# Nanobody design against a bacterial BMC domain-containing protein

Target, a BMC domain-containing protein: MADQYTGMAIGVFELESECACFVALDAAAKAADVKIQGVERNRLSAGACVKMRGTVSNVNAAMEAALRTAEPLSKIVSHTIIAAPSEETETAIRMTINK

Starting nanobody, numbered sequentially along the chain: QVQLVESGGGLVQAGGSLRLSCAASGSIYDYNVMGWYRQAPGKERELVAAISDSGNTEYADSVKGRFTISRDNAKNTVYLQMNSLKPEDTAVYYCNFVNLGFGSPGGRVESYWGKGTPVTVSS

Structure prediction before any mutation:
Amino acid sequence: MADQYTGMAIGVFELESECACFVALDAAAKAADVKIQGVERNRLSAGACVKMRGTVSNVNAAMEAALRTAEPLSKIVSHTIIAAPSEETETAIRMTINK
Amino acid sequence: QVQLVESGGGLVQAGGSLRLSCAASGSIYDYNVMGWYRQAPGKERELVAAISDSGNTEYADSVKGRFTISRDNAKNTVYLQMNSLKPEDTAVYYCNFVNLGFGSPGGRVESYWGKGTPVTVSS
């Protein structure tokens, strides 16, 4: 699968519950036009991280919906948006999703 | 914070070999990637090879079959074995370390670069 995400912003959120991640990502996908690049489990705990791609505005809207939905379900460990990920960041994301 | 210490560059004749090393120290979290990029004068920096903490690798097409990346997770050290070197491999080689944020404070994706190691391949 090639770089279908090139040129897109990335939104990442991490919750302490993988199950909560799926509920939150569903809310994110319904709220804005984003693609889910992956859901990656924390190898040391029960948590997981969701990676979303789209325009900066769509990723922001999706993030707001995801976090609002997640708040009563799980602790929100972290979240971030990178408007224009560097080449090495894109390489690292690709290499860790498809392990 | 992650610090990178590179070694192993130098001058070599075409057809020769070099081995680059890069040791990472500091706050290293789950899901990280180490690798080598290079930049020749007047050119854009380009990926040479990368290896994830689970051992997944990628190579630039121009080096496949000649270069091998490997990693010692106990030492957090990445190695690049460069065989059958060509003059077009002449560049400054930069070590790169990317943390993808799992378990880190604030979940930040972070990228760190070495100072660079010159490699010159003479004809």

Every structure and outcome here is a computed prediction, not a laboratory measurement.

## The helical face and its neighbors

Round 1. The binder's Ala50 and Glu58 lie against target Met95, Glu58 forms a salt bridge with target Arg94, and binder Val98 meets target Glu88 and Ala92. What is the expected effect of mutating alanine 50 to isoleucine, glutamate 58 to isoleucine and valine 98 to arginine?

Result: Binding is expected to weaken, so the starting design remains the parent, the best design so far. No reliable pose emerges. The lost charge pair or the added bulk could be responsible.

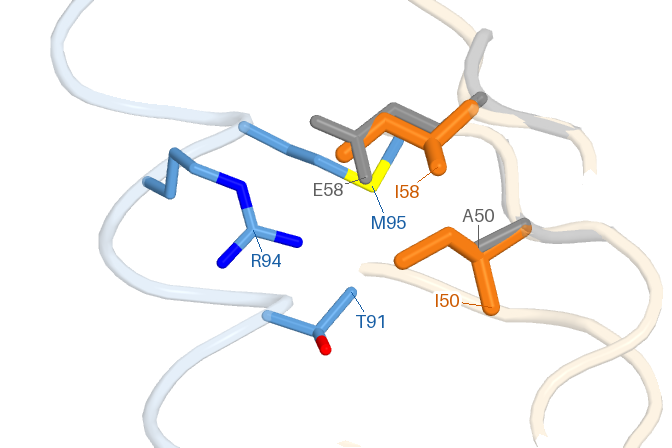
Glutamate 58 to isoleucine and alanine 50 to isoleucine, overlaid on the parent's pose, with old side chains gray, new ones orange and target Thr91, Arg94 and Met95 blue. In every panel, a dashed line is a polar contact in that particular model; the description keeps to bonds found in a majority of the models.

Round 2. Binder Asn56 hydrogen-bonds to the target's Met95 backbone, binder Asn96 rests on target Glu88, and binder Gly107 grazes target Ser78 and Thr80. After mutating asparagine 56 to histidine, asparagine 96 to arginine and glycine 107 to valine, how does the binder compare with the parent?

Result: It is predicted to bind worse and is dropped. Its placement is too uncertain to show which mutation hurts.

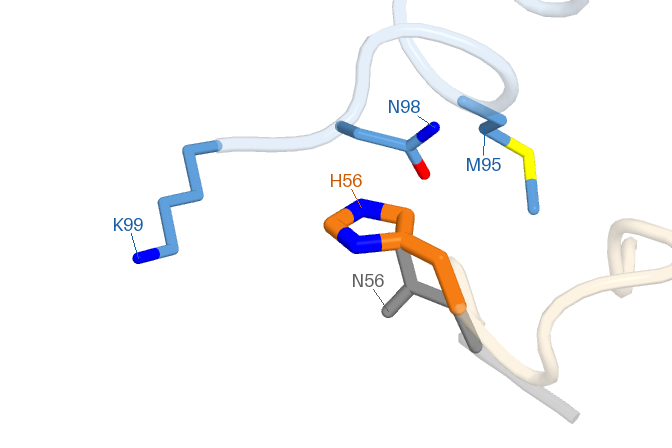
Asparagine 56 to histidine, near target Met95, Asn98 and Lys99.

Round 3. Binder Glu58 meets target Arg94 and Met95, while binder Gly107 just reaches target Ser78 and Thr80. Do glutamate 58 to aspartate and glycine 107 to tyrosine leave the target bound more firmly?

Result: No, about as firmly in the prediction, and the parent stays. The shorter Asp58 keeps the salt bridge and the methionine contact. The new Tyr107 lies against target Val12 and Thr80, with no net gain for the pair.

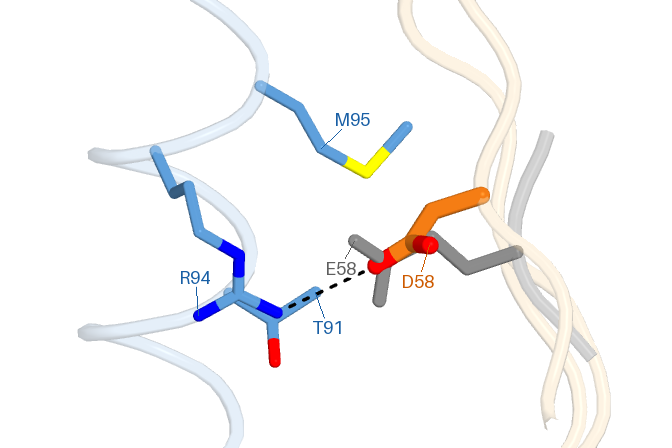
Glutamate 58 to aspartate, beside target Thr91, Arg94 and Met95.

Round 4. Binder Tyr31 hydrogen-bonds to the target's Arg41 backbone and touches its Arg43, Thr96 and Lys99, while binder Phe102 meets target Cys49. What should tyrosine 31 to phenylalanine with phenylalanine 102 to leucine do to binding?

Result: The pair is expected to diminish binding and is not kept. There is no dependable pose to explain why these conservative mutations fare poorly together on this parent.

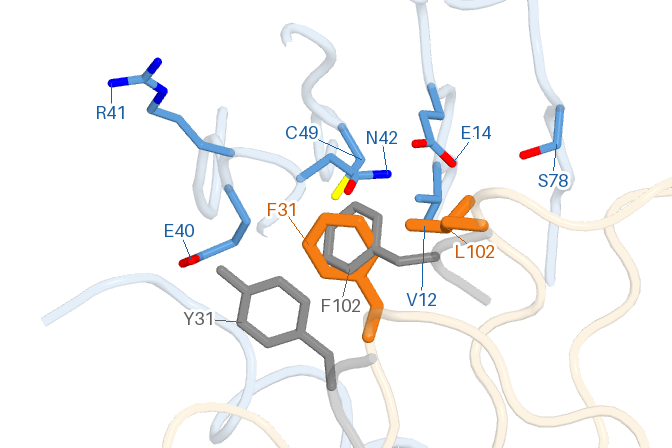
Tyrosine 31 to phenylalanine and phenylalanine 102 to leucine, with target Glu40, Arg41, Asn42 and Cys49.

Round 5. Binder Ser52 brushes target Met95. Binder Asn96 and Ser111 both touch target Glu88, the serine with a hydrogen bond. How does a variant with serine 52 to threonine, asparagine 96 to tyrosine and serine 111 to asparagine compare?

Result: Its modelled binding is worse, and the parent stands. The variant cannot be placed with confidence. All three side chains grow, so crowding is plausible.

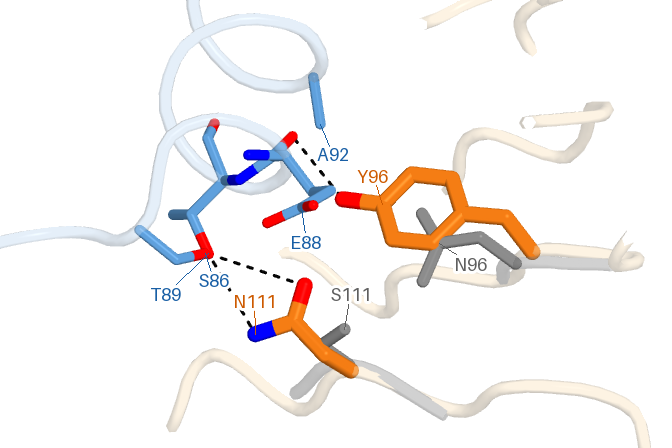
Asparagine 96 to tyrosine and serine 111 to asparagine, around target Ser86, Glu88, Thr89 and Ala92.

Round 6. Binder Tyr31 bonds to the target's Arg41 backbone, binder Val98 covers target Glu88 and Ala92, and binder Phe102 meets target Cys49. Is the target held more firmly after tyrosine 31 to phenylalanine, valine 98 to phenylalanine and phenylalanine 102 to leucine?

Result: No, the predicted hold is weaker, and the variant is set aside. The pose is again unresolved, and a ring at binder position 98 does not rescue the pair from round 4.

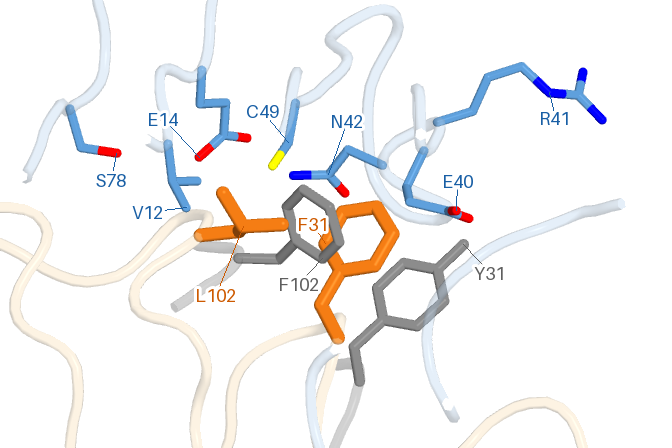
Tyrosine 31 to phenylalanine and phenylalanine 102 to leucine, with target Val12, Glu14, Arg41 and Cys49.

## The Arg43 loop and the target's strands

Round 7. Binder Asp30 forms a salt bridge with target Arg43, and binder Gly106 skims target Ser78. What effect is expected from aspartate 30 to tyrosine with glycine 106 to tyrosine?

Result: Essentially no change in binding is expected, so the parent stays. Binder Tyr30 lies along target Asn42, Arg43 and Leu44 and hydrogen-bonds to the Arg43 backbone, perhaps offsetting the lost salt bridge. Binder Tyr106 finds no lasting contact.

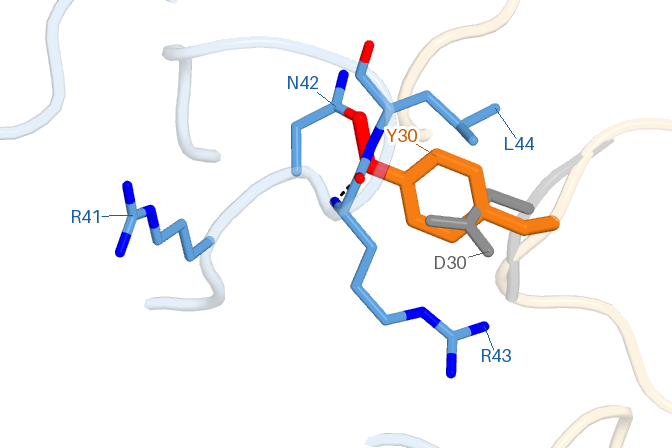
Aspartate 30 to tyrosine, beside target Arg41, Asn42, Arg43 and Leu44.

Round 8. Binder Tyr31 touches target Arg41, Arg43, Thr96 and Lys99, whereas Pro105, in the binder's CDR3 loop, has no stable contact. Following tyrosine 31 to phenylalanine and proline 105 to glycine, how does the binder compare?

Result: It is predicted to bind better and becomes the parent. Binder Phe31 keeps only target Arg43, and binder Gly105 grazes target Glu14 and Val77. Binder Val109 gains target Thr89, while binder Leu100 and Phe102 lose target Ile93 and Cys49, respectively. Replacing rigid proline with flexible glycine may let CDR3 settle differently, but this round does not separate the mutations.

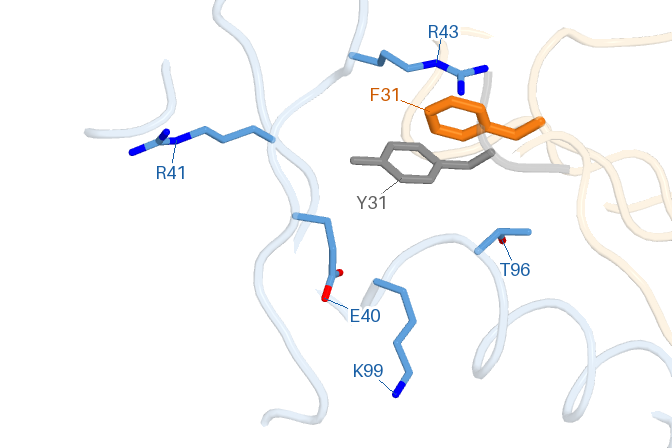
Tyrosine 31 to phenylalanine, with target Glu40, Arg41, Arg43, Thr96 and Lys99.

Round 9. Val109 in the binder's CDR3 sits against target Ile82 and Thr89. Does valine 109 to glutamine give a firmer hold?

Result: No, the computed hold is less firm, and valine stays. The glutamine makes no consistent contact and the pose shifts. Binder Phe31 moves from target Arg43 to Glu40 and Arg41, binder Asp30 gains target Asn42, and binder Phe102 loses target Val12. A long polar side chain probably suits the isoleucine surface less than a compact hydrophobic one does.

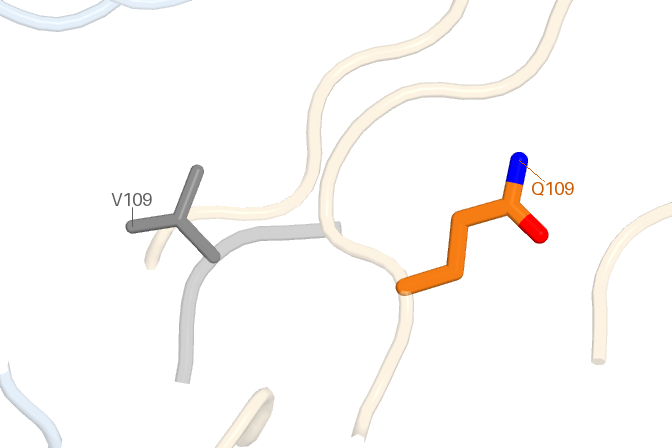
Valine 109 to glutamine, with the parent overlaid on the new pose.

Round 10. Binder Gly106 now lightly touches target Glu14. What is the expected effect of glycine 106 to serine?

Result: It is expected to enhance binding and is carried forward. The serine only brushes target Ser78, so contacts do not explain the gain. An effect on loop shape is possible.

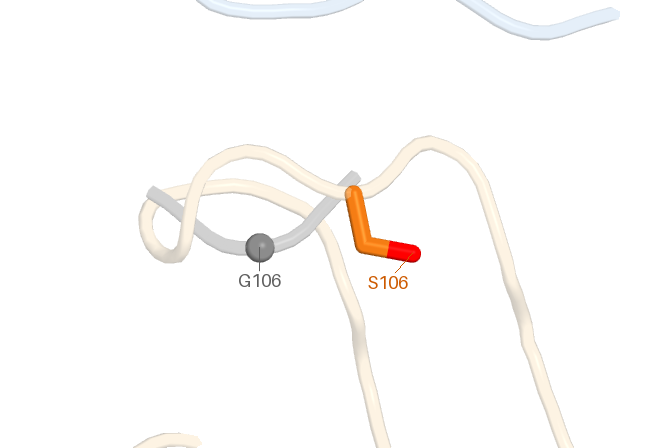
Glycine 106 to serine in the binder.

Round 11. Binder Phe102 now rests on target Val12 and Thr80, and binder Gly107 makes a backbone hydrogen bond with that threonine. After phenylalanine 102 to leucine and glycine 107 to tyrosine, how does binding compare?

Result: Predicted binding is better, and both mutations enter the parent. Binder Leu102 nestles among target Glu14, Glu40, Asn42 and Cys49. Binder Tyr107 covers target Val12 and Thr80 and makes a backbone hydrogen bond with target Ser78. The tyrosine seems to take over the phenylalanine's patch while the leucine fills a neighboring one. Each appeared earlier in variants that brought no gain, so they may depend on each other or on the altered loop.

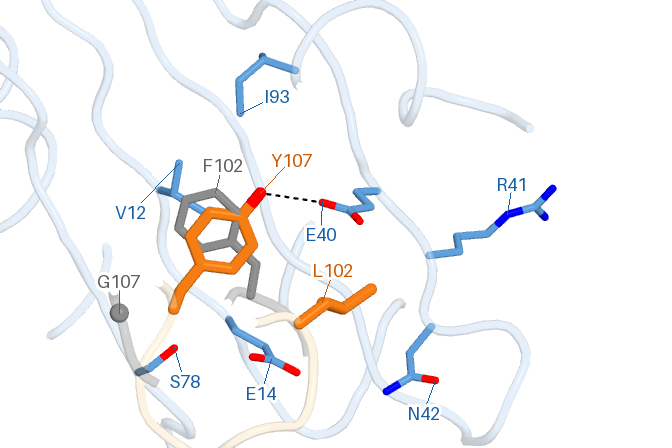
Phenylalanine 102 to leucine and glycine 107 to tyrosine, with target Val12, Glu14, Glu40, Asn42 and Ser78.

## The target's Met95 and Val12 patches

Round 12. Ala50 in the binder's CDR2 lies against Met95 on the target's helix. Does alanine 50 to tyrosine leave the target more firmly bound?

Result: No, far less firmly in the prediction, and alanine is retained. The tyrosine touches target Thr91 as well as Met95, but its ring probably crowds a spot where a methyl group lets the helix come close.

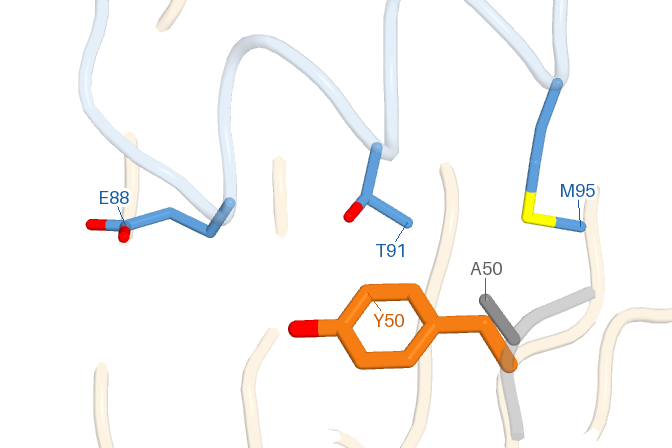
Alanine 50 to tyrosine, against target Glu88, Thr91 and Met95.

Round 13. Binder Tyr107 covers target Val12 and Thr80, with a backbone bond to target Ser78. What should tyrosine 107 to aspartate do?

Result: It is expected to diminish binding and is discarded. The aspartate keeps only target Thr80. Binder Leu102 leaves target Glu14 and Glu40 for Val12 and Thr80, and binder Phe31 loses target Asn42, although binder Ser104 gains a backbone hydrogen bond with target Glu14. A small charged group is likely a poor substitute for a ring over valine.

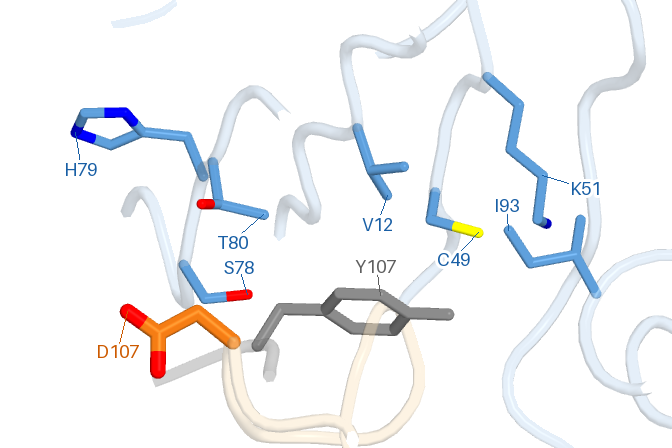
Tyrosine 107 to aspartate, near target Val12, Cys49, Ser78 and Thr80.

Round 14. Binder Ser52 grazes target Met95, while binder Glu58 touches that methionine and pairs with target Arg94. Following serine 52 to alanine and glutamate 58 to aspartate, how does the binder compare?

Result: It is predicted to bind worse, and the parent is unchanged. Both new residues keep their predecessors' contacts, including the salt bridge, which leaves the decline unexplained.

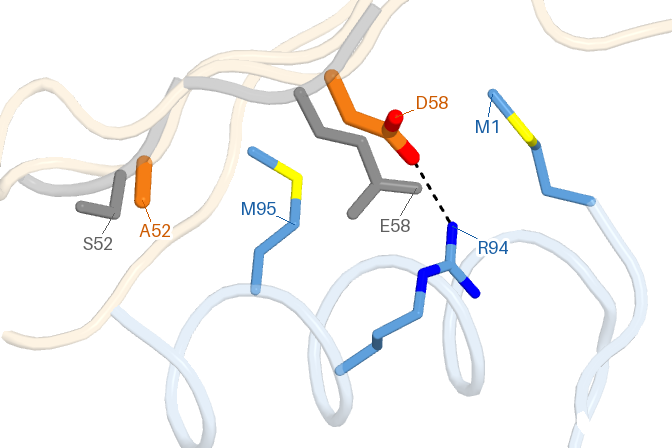
Glutamate 58 to aspartate and serine 52 to alanine, with target Met1, Arg94 and Met95.

Round 15. Binder Asp30 now leans on target Leu44, with binder Ser52 still near target Met95 and binder Glu58 paired with target Arg94. Is the hold firmer after aspartate 30 to serine, serine 52 to alanine and glutamate 58 to aspartate?

Result: Yes, the modelled hold is firmer, and all three are carried forward. Binder Ser30 only skims target Leu44, and the other two positions keep their contacts. Since Ser30 is the sole difference from round 14, it earns the credit in this combination. Removing a charge from beside leucine may help, though no new contact at this position accounts for the gain.

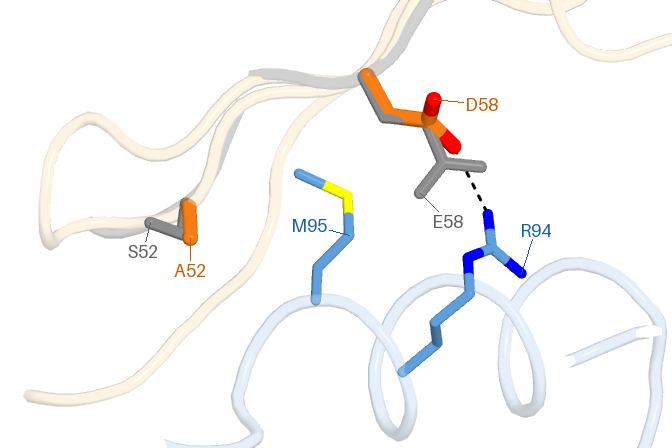
Glutamate 58 to aspartate and serine 52 to alanine, beside target Arg94 and Met95.

## Around the target's Glu88 and Asn42

Round 16. Binder Asn96 rests on target Glu88, and binder Leu102 sits among target Glu14, Glu40, Asn42, Ala48 and Cys49. What is the expected effect of asparagine 96 to glutamine with leucine 102 to threonine?

Result: Binding is expected to fall sharply, and the parent stays. The binder adopts a different pose, with its Gln96 brushing target Val23 and its Thr102 lacking any stable contact. Losing leucine's hydrophobic bulk, lengthening residue 96, or both may unseat it.

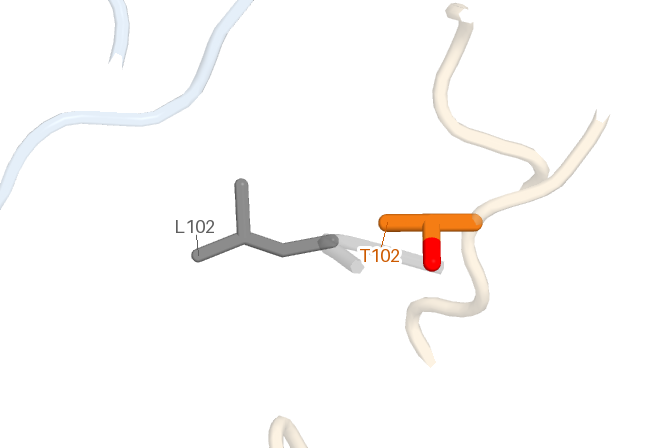
Leucine 102 to threonine, with the parent overlaid on the new pose.

Round 17. Phe31 in the binder's CDR1 lies along target Asn42, Arg43 and Leu44. After phenylalanine 31 to tyrosine, how does the binder compare with the parent?

Result: It is predicted to bind far worse, so phenylalanine stays. The tyrosine still touches target Arg43 and hydrogen-bonds to its backbone and to target Asn42, and binder Leu100 gains target Ala92. However, binder Leu102 loses target Ala48, and binder Tyr107 loses target Cys49 and a hydrogen bond to target Glu40. Accommodating the hydroxyl may disturb CDR3 at a cost the new bonds cannot repay.

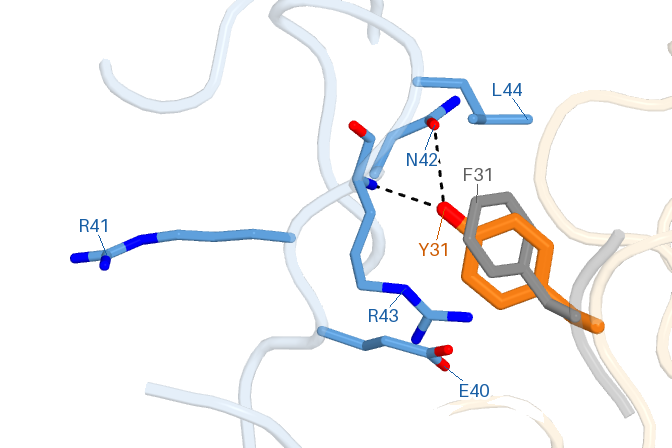
Phenylalanine 31 to tyrosine, beside target Glu40, Arg41, Asn42, Arg43 and Leu44.

## The whole interface

The best design comes from round 15 and is predicted to bind far better than the start, in a confidently modelled pose. Its new residues are Ser30, Phe31, Ala52, Asp58, Leu102, Gly105, Ser106 and Tyr107.

Final sequence: QVQLVESGGGLVQAGGSLRLSCAASGSIYSFNVMGWYRQAPGKERELVAAIADSGNTDYADSVKGRFTISRDNAKNTVYLQMNSLKPEDTAVYYCNFVNLGLGSGSYRVESYWGKGTPVTVSS

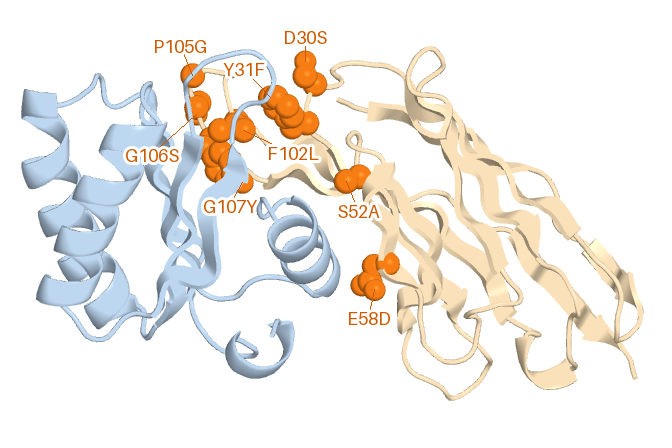
The final complex, with the target pale blue, the binder pale orange and side chains that differ from the start as orange spheres.

On the helical face, the predictions favor compact hydrophobic side chains: binder Val33, Ala50 and Val98 cover the patch at target Ala92 and Met95. Polar contacts surround them. Binder Ser111 and Trp113 hydrogen-bond to target Glu88, which binder Asn96 also touches. Binder Tyr37 bonds to target Thr91, binder Asn56 bonds to the target's Met95 backbone, and an acid at binder position 58 pairs with target Arg94.

On the strands, they favor hydrophobic cover from CDR3: leucine at 102 near target Ala48 and Cys49, tyrosine at 107 over target Val12, and valine at 109 against target Ile82. Binder Gly105 and Ser106 accompany this arrangement, perhaps by shaping the loop. At the target's Arg43 loop, where binder Asp53 supplies a salt bridge, they favor phenylalanine at binder position 31 with serine at 30.

The predictions argue against a bulky ring at binder position 50, aspartate at 107, glutamine at 109 and, once CDR3 is remodelled, a hydroxyl on the ring at 31. Every variant that enlarges binder Asn96 also fares worse, though always alongside other mutations.